The starting design was a 93-residue minibinder set against an NlpC/P60 domain-containing protein.

Target sequence: MTSDDVINAMLATEYERGARGPDAWDCWGLVCEVCRLMNWPAPYDPLAHSDDPRGLLTIFRQHVLAEDWKLTDCQDGAVAFFGKFAAARHAGIVINGGVLHTREDTGPQWLAPEDLDEHKIEYALWAR

Starting binder: MKKIEKNAEYDYKEVRRLINRMFAILRSKGSFSPKELSEIKELFRKRLKKSKKKEFSLEEILNVLKPLKEEVKDESIKDIINRMIDLLKRLIQ

A model of the two together, with the target as the first chain:
Amino acid sequence: MTSDDVINAMLATEYERGARGPDAWDCWGLVCEVCRLMNWPAPYDPLAHSDDPRGLLTIFRQHVLAEDWKLTDCQDGAVAFFGKFAAARHAGIVINGGVLHTREDTGPQWLAPEDLDEHKIEYALWAR
Amino acid sequence: MKKIEKNAEYDYKEVRRLINRMFAILRSKGSFSPKELSEIKELFRKRLKKSKKKEFSLEEILNVLKPLKEEVKDESIKDIINRMIDLLKRLIQ
């Protein structure tokens, strides 16, 4: 699948807490599935509570801090964490120059970094 | 996929699901960019929230889409909205 095919496929899904597809995903589930569809290295998926702040903090600590992920500019395959400092509230993935993510209130969205900055959304991008 | 019912009312989450399914159908018949899809979803979301209604009929959803066509300057986005309108009209029949 091309990157646009992957983005558009995910944009047609729904958000659901704890979901792992095919018709609905939570935020971390979407990140993992995009990596799978793009044949990118799959991050660890604890299969629980990805939208729970404690669950995302655990994911952040295990991948970013323990595996020495580095802050990066917008590059495909980078993982986005949304929130202040290291206190991640949501996660997404960079694909085709934008951040693809899904939330309960909006469902899936694909936003370029300039759109995130314009809306004053706090995020950081991490490369493996 | 839940069957679409002509006289049913849909809450915001069900409307979002309907819109997402319409995108999947239209995507299979032609390509359009993720940016175009994201912009249409955001415009539609804002219009539904502005109405302050909790449930919508298929005709009310159609009546949200029609004015969006006139508000959009980008011809490619306008074309996608037109195709969504046509698809929704066929579902209402």

All structures and binding effects described here were computed, not measured.

The binder met the target with two helices and the loop between them. On helix 1, Arg16 formed a salt bridge with target Glu14, while Arg17, Asn20 and Arg27 lay along the target from Asn8 to Glu14. The backbone of loop residue Phe32 hydrogen-bonded to target Asn8. On helix 2, Pro34, Lys35 and Ser38 met target Trp110, Leu37 rested on target Asn8 and Leu11, and Lys41 and Glu42 added hydrogen bonds. Each variant was made from the baseline, the best design at that point, and its mutations were kept only if it improved on that design.

## Variant 1: R17V+N20L

On helix 1, Arg17 had rested against target Glu14. Asn20 had contacted target Ala12 and hydrogen-bonded to Glu14 and the Thr13 backbone. Carrying R17V+N20L, the binder was predicted to attach less firmly. No reliable bound structure emerged, but neither hydrophobic replacement could offer the polar partnership that target Glu14 probably favored.

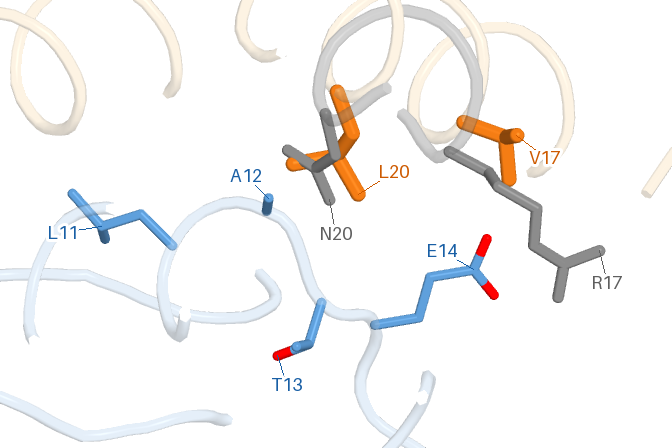
N20L and R17V beside target Ala12, Thr13 and Glu14, with old side chains gray, new ones orange and target residues blue. In every panel, a dashed line is a polar contact in that particular model; some don't hold up in repeat predictions, and the text doesn't count them.

## Variant 2: R27A+K41H

Arg27 on helix 1 had lain against target Asn8 and Ala9, and Lys41 on helix 2 had hydrogen-bonded to the target backbone at Leu11 and Pro108. R27A+K41H weakened predicted binding and left the binder's placement uncertain. Both replacements were shorter and may have fallen short of those partners.

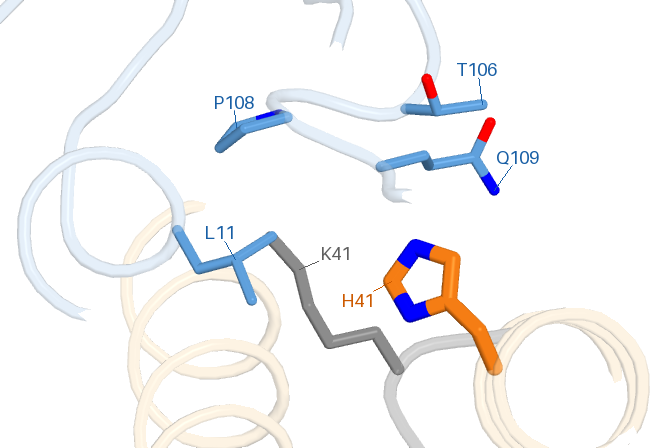
K41H near target Leu11, Thr106, Pro108 and Gln109.

## Variant 3: K13R+S33K+R45Q

All three original residues had made only glancing contacts: Lys13 on helix 1 with target Glu14 and Tyr15, Ser33 in the loop with target Asn8, and Arg45 on helix 2 with target Thr106. The mutations appeared to leave computed affinity higher, and all three entered the baseline.

Gln45 hydrogen-bonded to the backbone of target Thr106, and the backbone of binder Arg17 gained a bond to target Glu14. Arg13 only grazed target Glu104, as Lys33 did target Asp4 and Asn8. The glutamine amide, well suited to pairing with backbone, was a plausible contributor, although no mutation was tested alone.

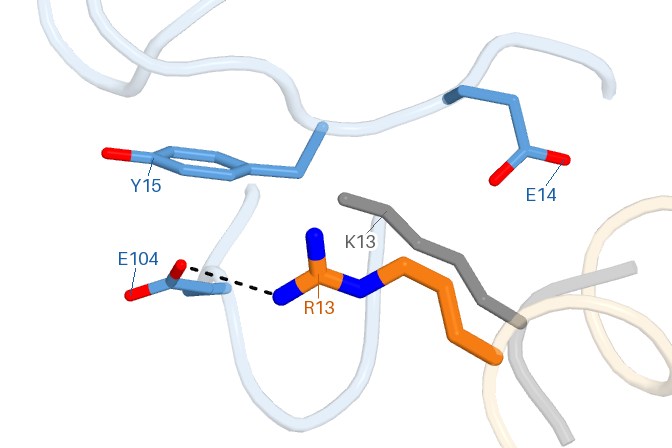
K13R near target Glu14, Tyr15 and Glu104.

## Variant 4: N20G+F23I

On helix 1, Asn20 had contacted target Ala12 and hydrogen-bonded to Thr13 and Glu14, whereas Phe23 had no consistent partner. All told, this variant was predicted to bind far more strongly, and it became the baseline.

Ile23 now sat against target Ala12, which Gly20 just brushed. Binder Lys49 gained a hydrogen bond to the target Asp105 backbone, while Arg16 lost contact with target Gly107 and Arg17 lost its backbone bond to target Glu14. Since the gain came despite the loss of Asn20's hydrogen bonds, glycine may have let the helix settle more comfortably, with isoleucine supplying a nonpolar contact. Their contributions could not be separated.

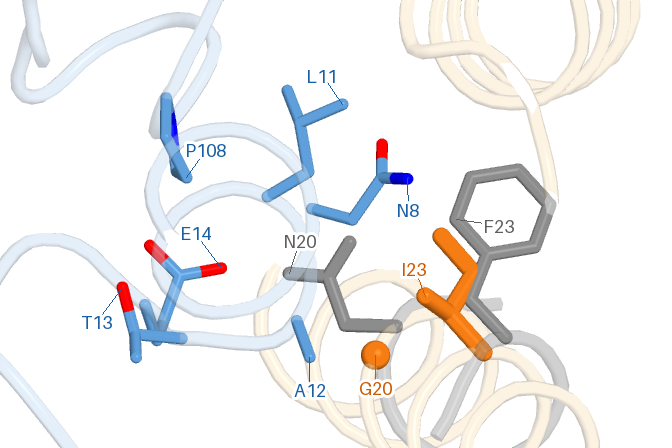
N20G and F23I near target Asn8 and Leu11 through Glu14.

## Variant 5: R16Y+K33Q+E42A

Arg16 had lain against target Glu14 and Thr106, salt-bridging the former and hydrogen-bonding to the Glu104 and Asp105 backbones. Lys33 and Glu42 had only skimmed target Asn8 and His119, respectively. After these mutations, the modelled binder held on far more loosely than the baseline, with no dependable position. Loss of Arg16 was the likeliest cause, since tyrosine lacks its charge and multiple hydrogen-bond donors.

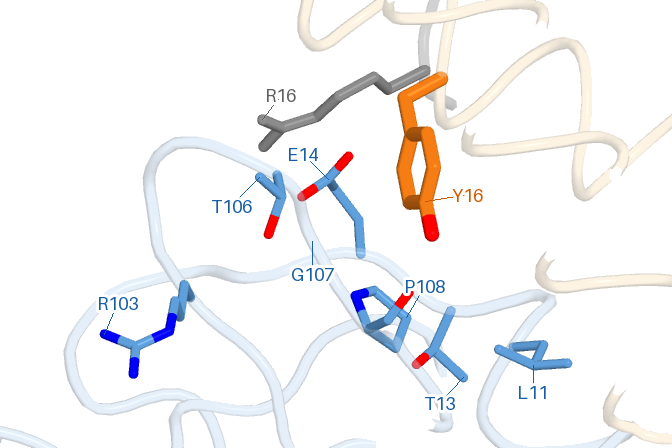
R16Y, superimposed on the earlier design's pose, near target Glu14, Arg103 and Thr106.

## Variant 6: R16F+I23L

Arg16 had linked target Glu14 to the loop at Glu104 and Asp105, and Ile23 had covered target Ala12. Carrying R16F+I23L, the binder was expected to attach far less firmly. Its new contacts could not be assigned. Phenylalanine could replace none of arginine's polar bonds, and leucine's different branching may have added to the cost.

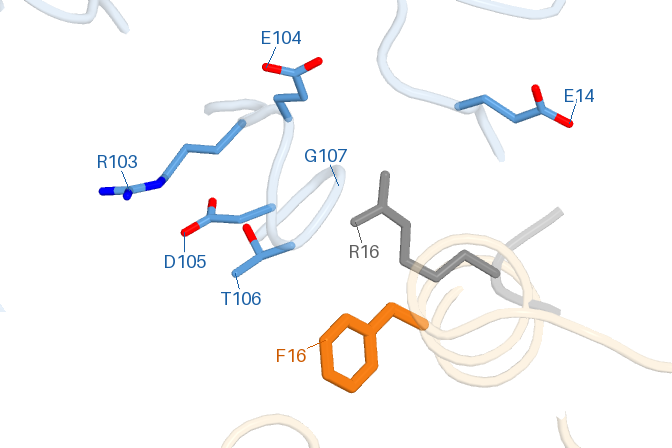
R16F beside target Glu14 and Arg103 through Gly107.

## Variant 7: Y12N+G20V

On helix 1, Tyr12 had lightly touched target Asp105, and Gly20 target Ala12. Y12N+G20V greatly weakened predicted binding, and no clear docking arrangement was found. Both valine and leucine at position 20 had now appeared in poorer variants, suggesting little room for hydrophobic bulk there, though each came with another mutation.

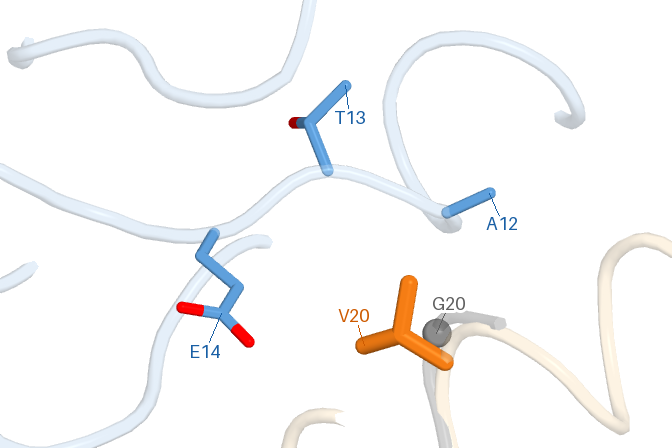
G20V beside target Ala12, Thr13 and Glu14.

## Variant 8: K33Y+P34T

Lys33 had grazed target Asn8, while Pro34, at the start of helix 2, had nestled against target Asp4, Ile7 and Trp110. The pair appeared to leave computed affinity far lower, and the complex was poorly defined. Proline's rigid ring can both start a helix and pack against tryptophan, and threonine probably served less well here.

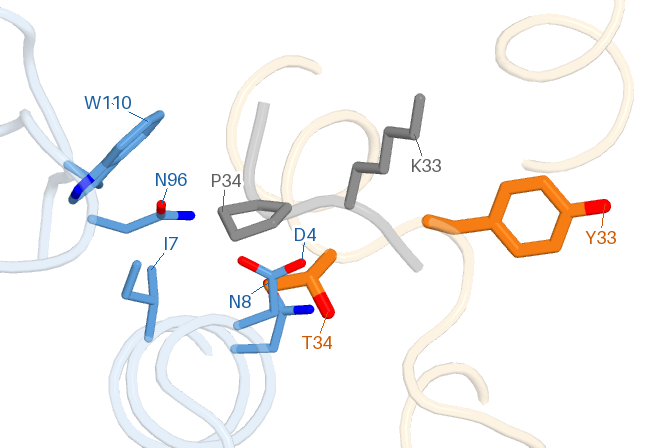
P34T and K33Y, overlaid on the earlier design's pose, near target Asp4, Ile7, Asn8 and Trp110.

## Variant 9: R16Y+F32Y

Arg16 had held target Glu14, Glu104 and Asp105, and Phe32 had bonded through its backbone to target Asn8. Overall, this variant was predicted to bind far more weakly. No trustworthy structure resulted. Tyrosine at position 32 could in principle keep a backbone bond, so the missing arginine was again the more probable explanation.

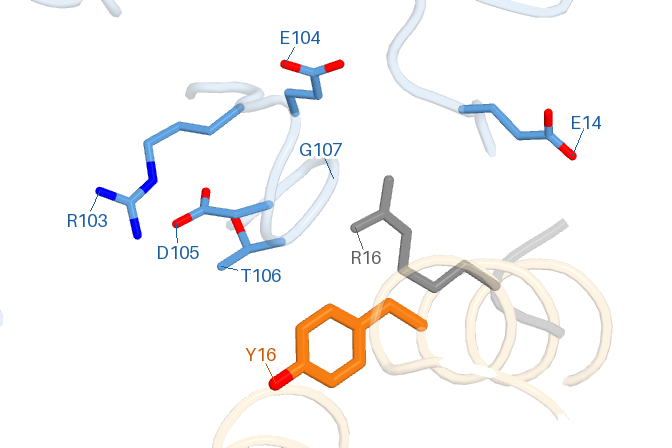
R16Y near target Glu14, Glu104, Asp105 and Thr106.

## Variant 10: A24V+P34I

Ala24 on helix 1 had just reached target Ala12, and Pro34 had sat on target Asp4, Ile7 and Trp110. After A24V+P34I, the binder's predicted hold was far looser than the baseline's, and its orientation was unresolved. Hydrophobicity alone may not have replaced proline's shape, or valine may have crowded target Ala12.

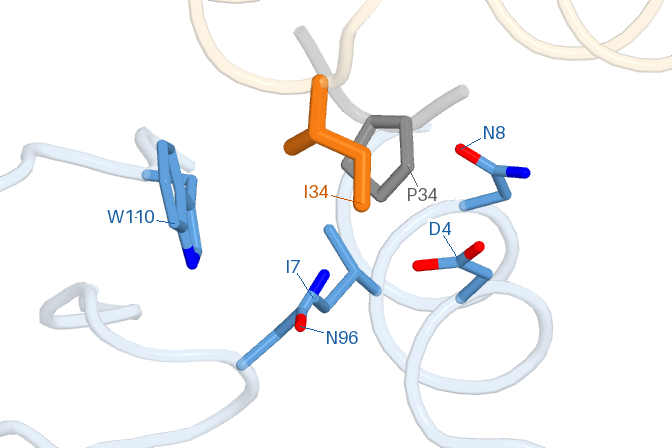
P34I near target Asp4, Ile7 and Trp110.

## Variant 11: Y12R+K41L

Tyr12 had brushed target Asp105, and Lys41 had bridged the target backbone at Leu11 and Pro108. Carrying Y12R+K41L, the binder was predicted to attach far less firmly and could not be placed with confidence. Leucine has no amino group to donate to backbone carbonyls, so the bridge was presumably lost.

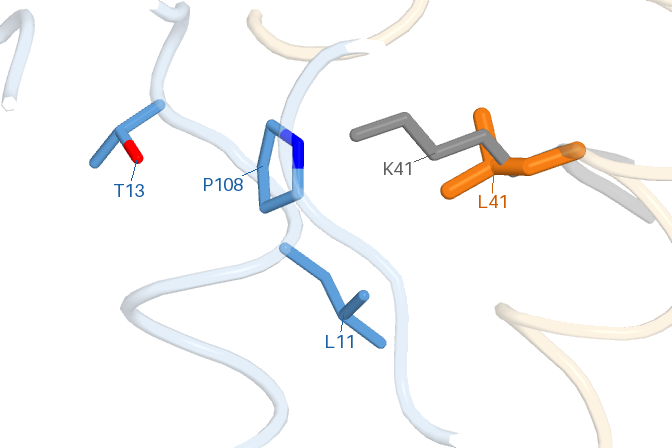
K41L, laid onto the earlier design's pose, near target Leu11, Thr13 and Pro108.

## Variant 12: L37Q+E42Y

On helix 2, Leu37 had rested on target Asn8, and Glu42 had marginally contacted target His119. L37Q+E42Y sharply weakened computed binding, leaving no interface reliable enough to inspect. Polar glutamine may have packed less well than leucine, although a penalty from the bulky tyrosine was also possible.

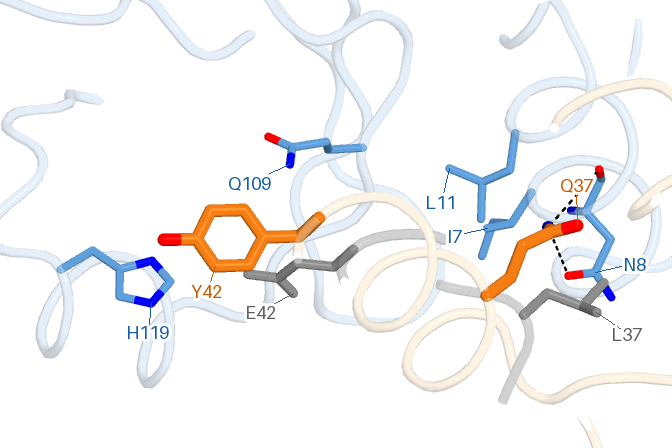
L37Q and E42Y near target Asn8, Leu11, Gln109 and His119.

## Variant 13: R13V+R27W+P34N

In the baseline, Arg13 had hydrogen-bonded to the target Tyr15 backbone, Arg27 had covered target Asn8 and Ala9, and Pro34 had met target Asp4, Ile7 and Trp110. Predicted affinity came out far lower, with no settled binding geometry. Three separate contacts were altered at once, so the result fitted a preference for Pro34 without proving it.

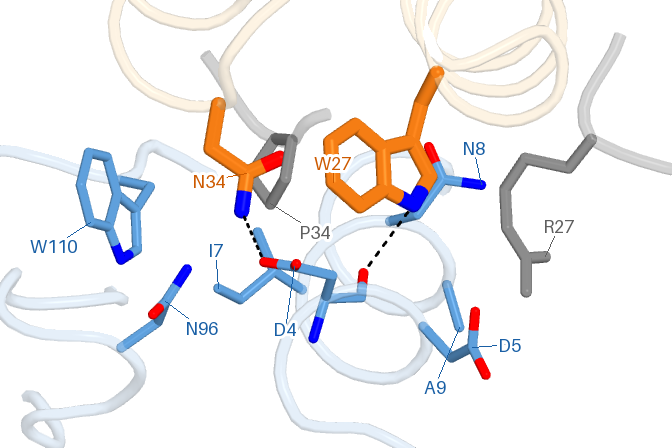
P34N and R27W near target Asp4, Ile7, Asn8, Ala9 and Trp110.

## Variant 14: R27H+F32Q+K41M

Arg27 and Phe32 had both engaged the target helix around Asn8, and Lys41 had bonded to target Leu11 and Pro108. All told, the variant was modelled as binding far more weakly, and its contacts remained uncertain. Methionine approximates lysine's length without its charged tip, which suggested that reach alone was insufficient, though the other mutations may have shared the blame.

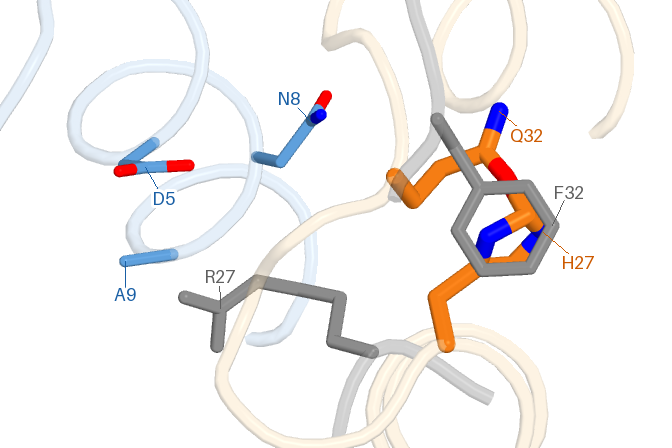
R27H and F32Q, superimposed on the earlier design's pose, beside target Asp5, Asn8 and Ala9.

## Variant 15: R16A+L37K

Arg16 had made its polar network around target Glu14, and Leu37 had leaned on target Asn8. After R16A+L37K, the binder was expected to hold far more loosely than the baseline. No convincing complex was obtained. Alanine removed the group responsible for that network, and lysine probably put charge where nonpolar packing was preferred.

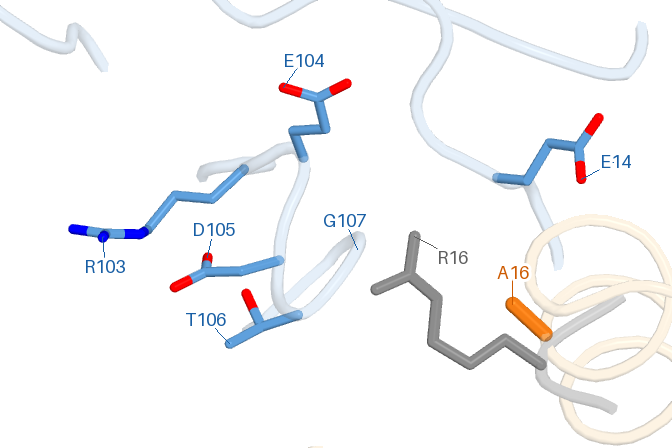
R16A near target Glu14, Glu104, Asp105 and Thr106.

## Variant 16: D11T+K35R

Asp11, in a binder loop, had made no lasting target contact, and Lys35 on helix 2 had grazed target Trp110. Carrying D11T+K35R, the binder was predicted to attach more firmly, and both mutations joined the baseline. Thr11 still had no steady partner, and Arg35 only lightly touched target Trp110 and Glu114. Attraction to that glutamate was conceivable, but the contacts did not explain the gain.

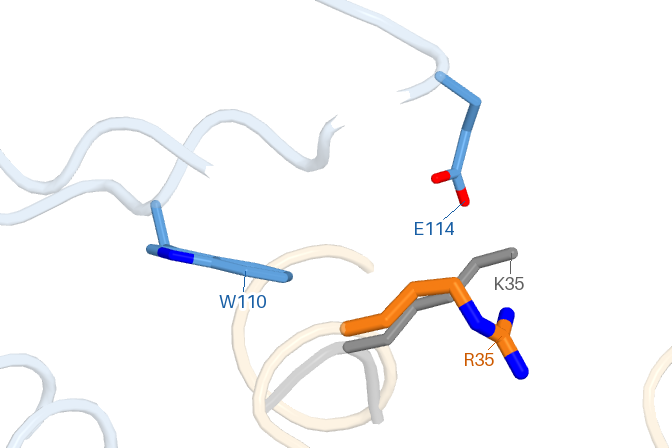
K35R beside target Trp110 and Glu114.

## Variant 17: S38V+R47H

On helix 2, Ser38 had skimmed target Leu11 and Trp110, while Arg47 had no regular target contact. S38V+R47H greatly weakened predicted binding. Val38 pressed against target Leu11 and Trp110, and binder Pro34 and Arg35 gained packing on target Asn8 and Trp110, respectively. However, binder Tyr12 and Lys49 both lost hydrogen bonds to the target Asp105 backbone. The added bulk may have tilted the binder away from that loop, although an effect of R47H could not be excluded.

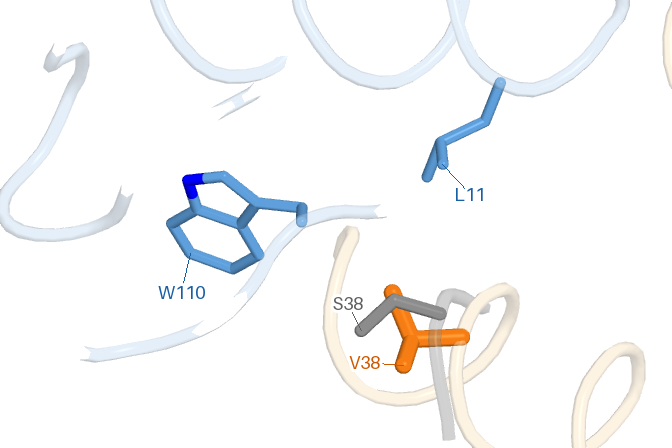
S38V beside target Leu11 and Trp110.

## Final design and target preferences

Variant 16 was the best design, with predicted binding far stronger than at the start. It carried D11T+K13R+N20G+F23I+S33K+K35R+R45Q.

Final binder: MKKIEKNAEYTYREVRRLIGRMIAILRSKGSFKPRELSEIKELFQKRLKKSKKKEFSLEEILNVLKPLKEEVKDESIKDIINRMIDLLKRLIQ

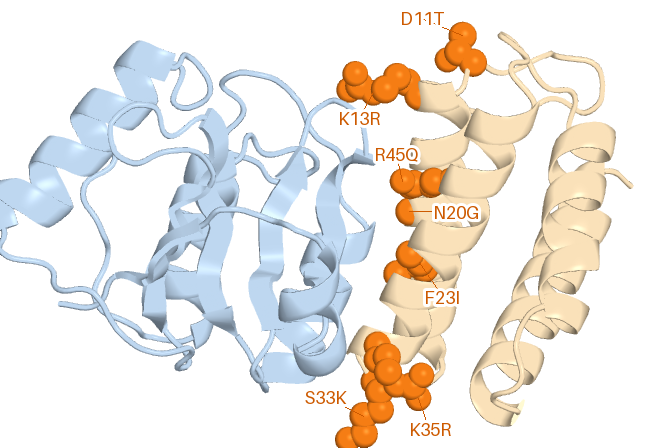
The final complex, with the target pale blue, the binder pale orange and side chains that differ from the start as orange spheres.

The predictions favored positive charge on helix 1, facing the target's acidic loops. Arg16 was central, joining target Glu14 to the Glu104 and Asp105 backbones, while Arg13 and Arg17 formed salt bridges with target Glu14 and Glu16, respectively. They also favored side chains able to hydrogen-bond to target backbone: Lys41 to Leu11 and Pro108, Gln45 to Thr106, and Tyr12 and Lys49 to Asp105.

Along the target helix from Asp4 to Ala12, the preferred binder fitted closely, with tiny Gly20, nonpolar Ile23 and Leu37, long Arg27, the Phe32 backbone and rigid Pro34. Because mutations always came in groups, these individual preferences remained inferences. On that evidence, the predictions argued against replacing Arg16, Arg27, Pro34 or Lys41, making position 37 polar, or adding hydrophobic bulk at positions 20 and 38.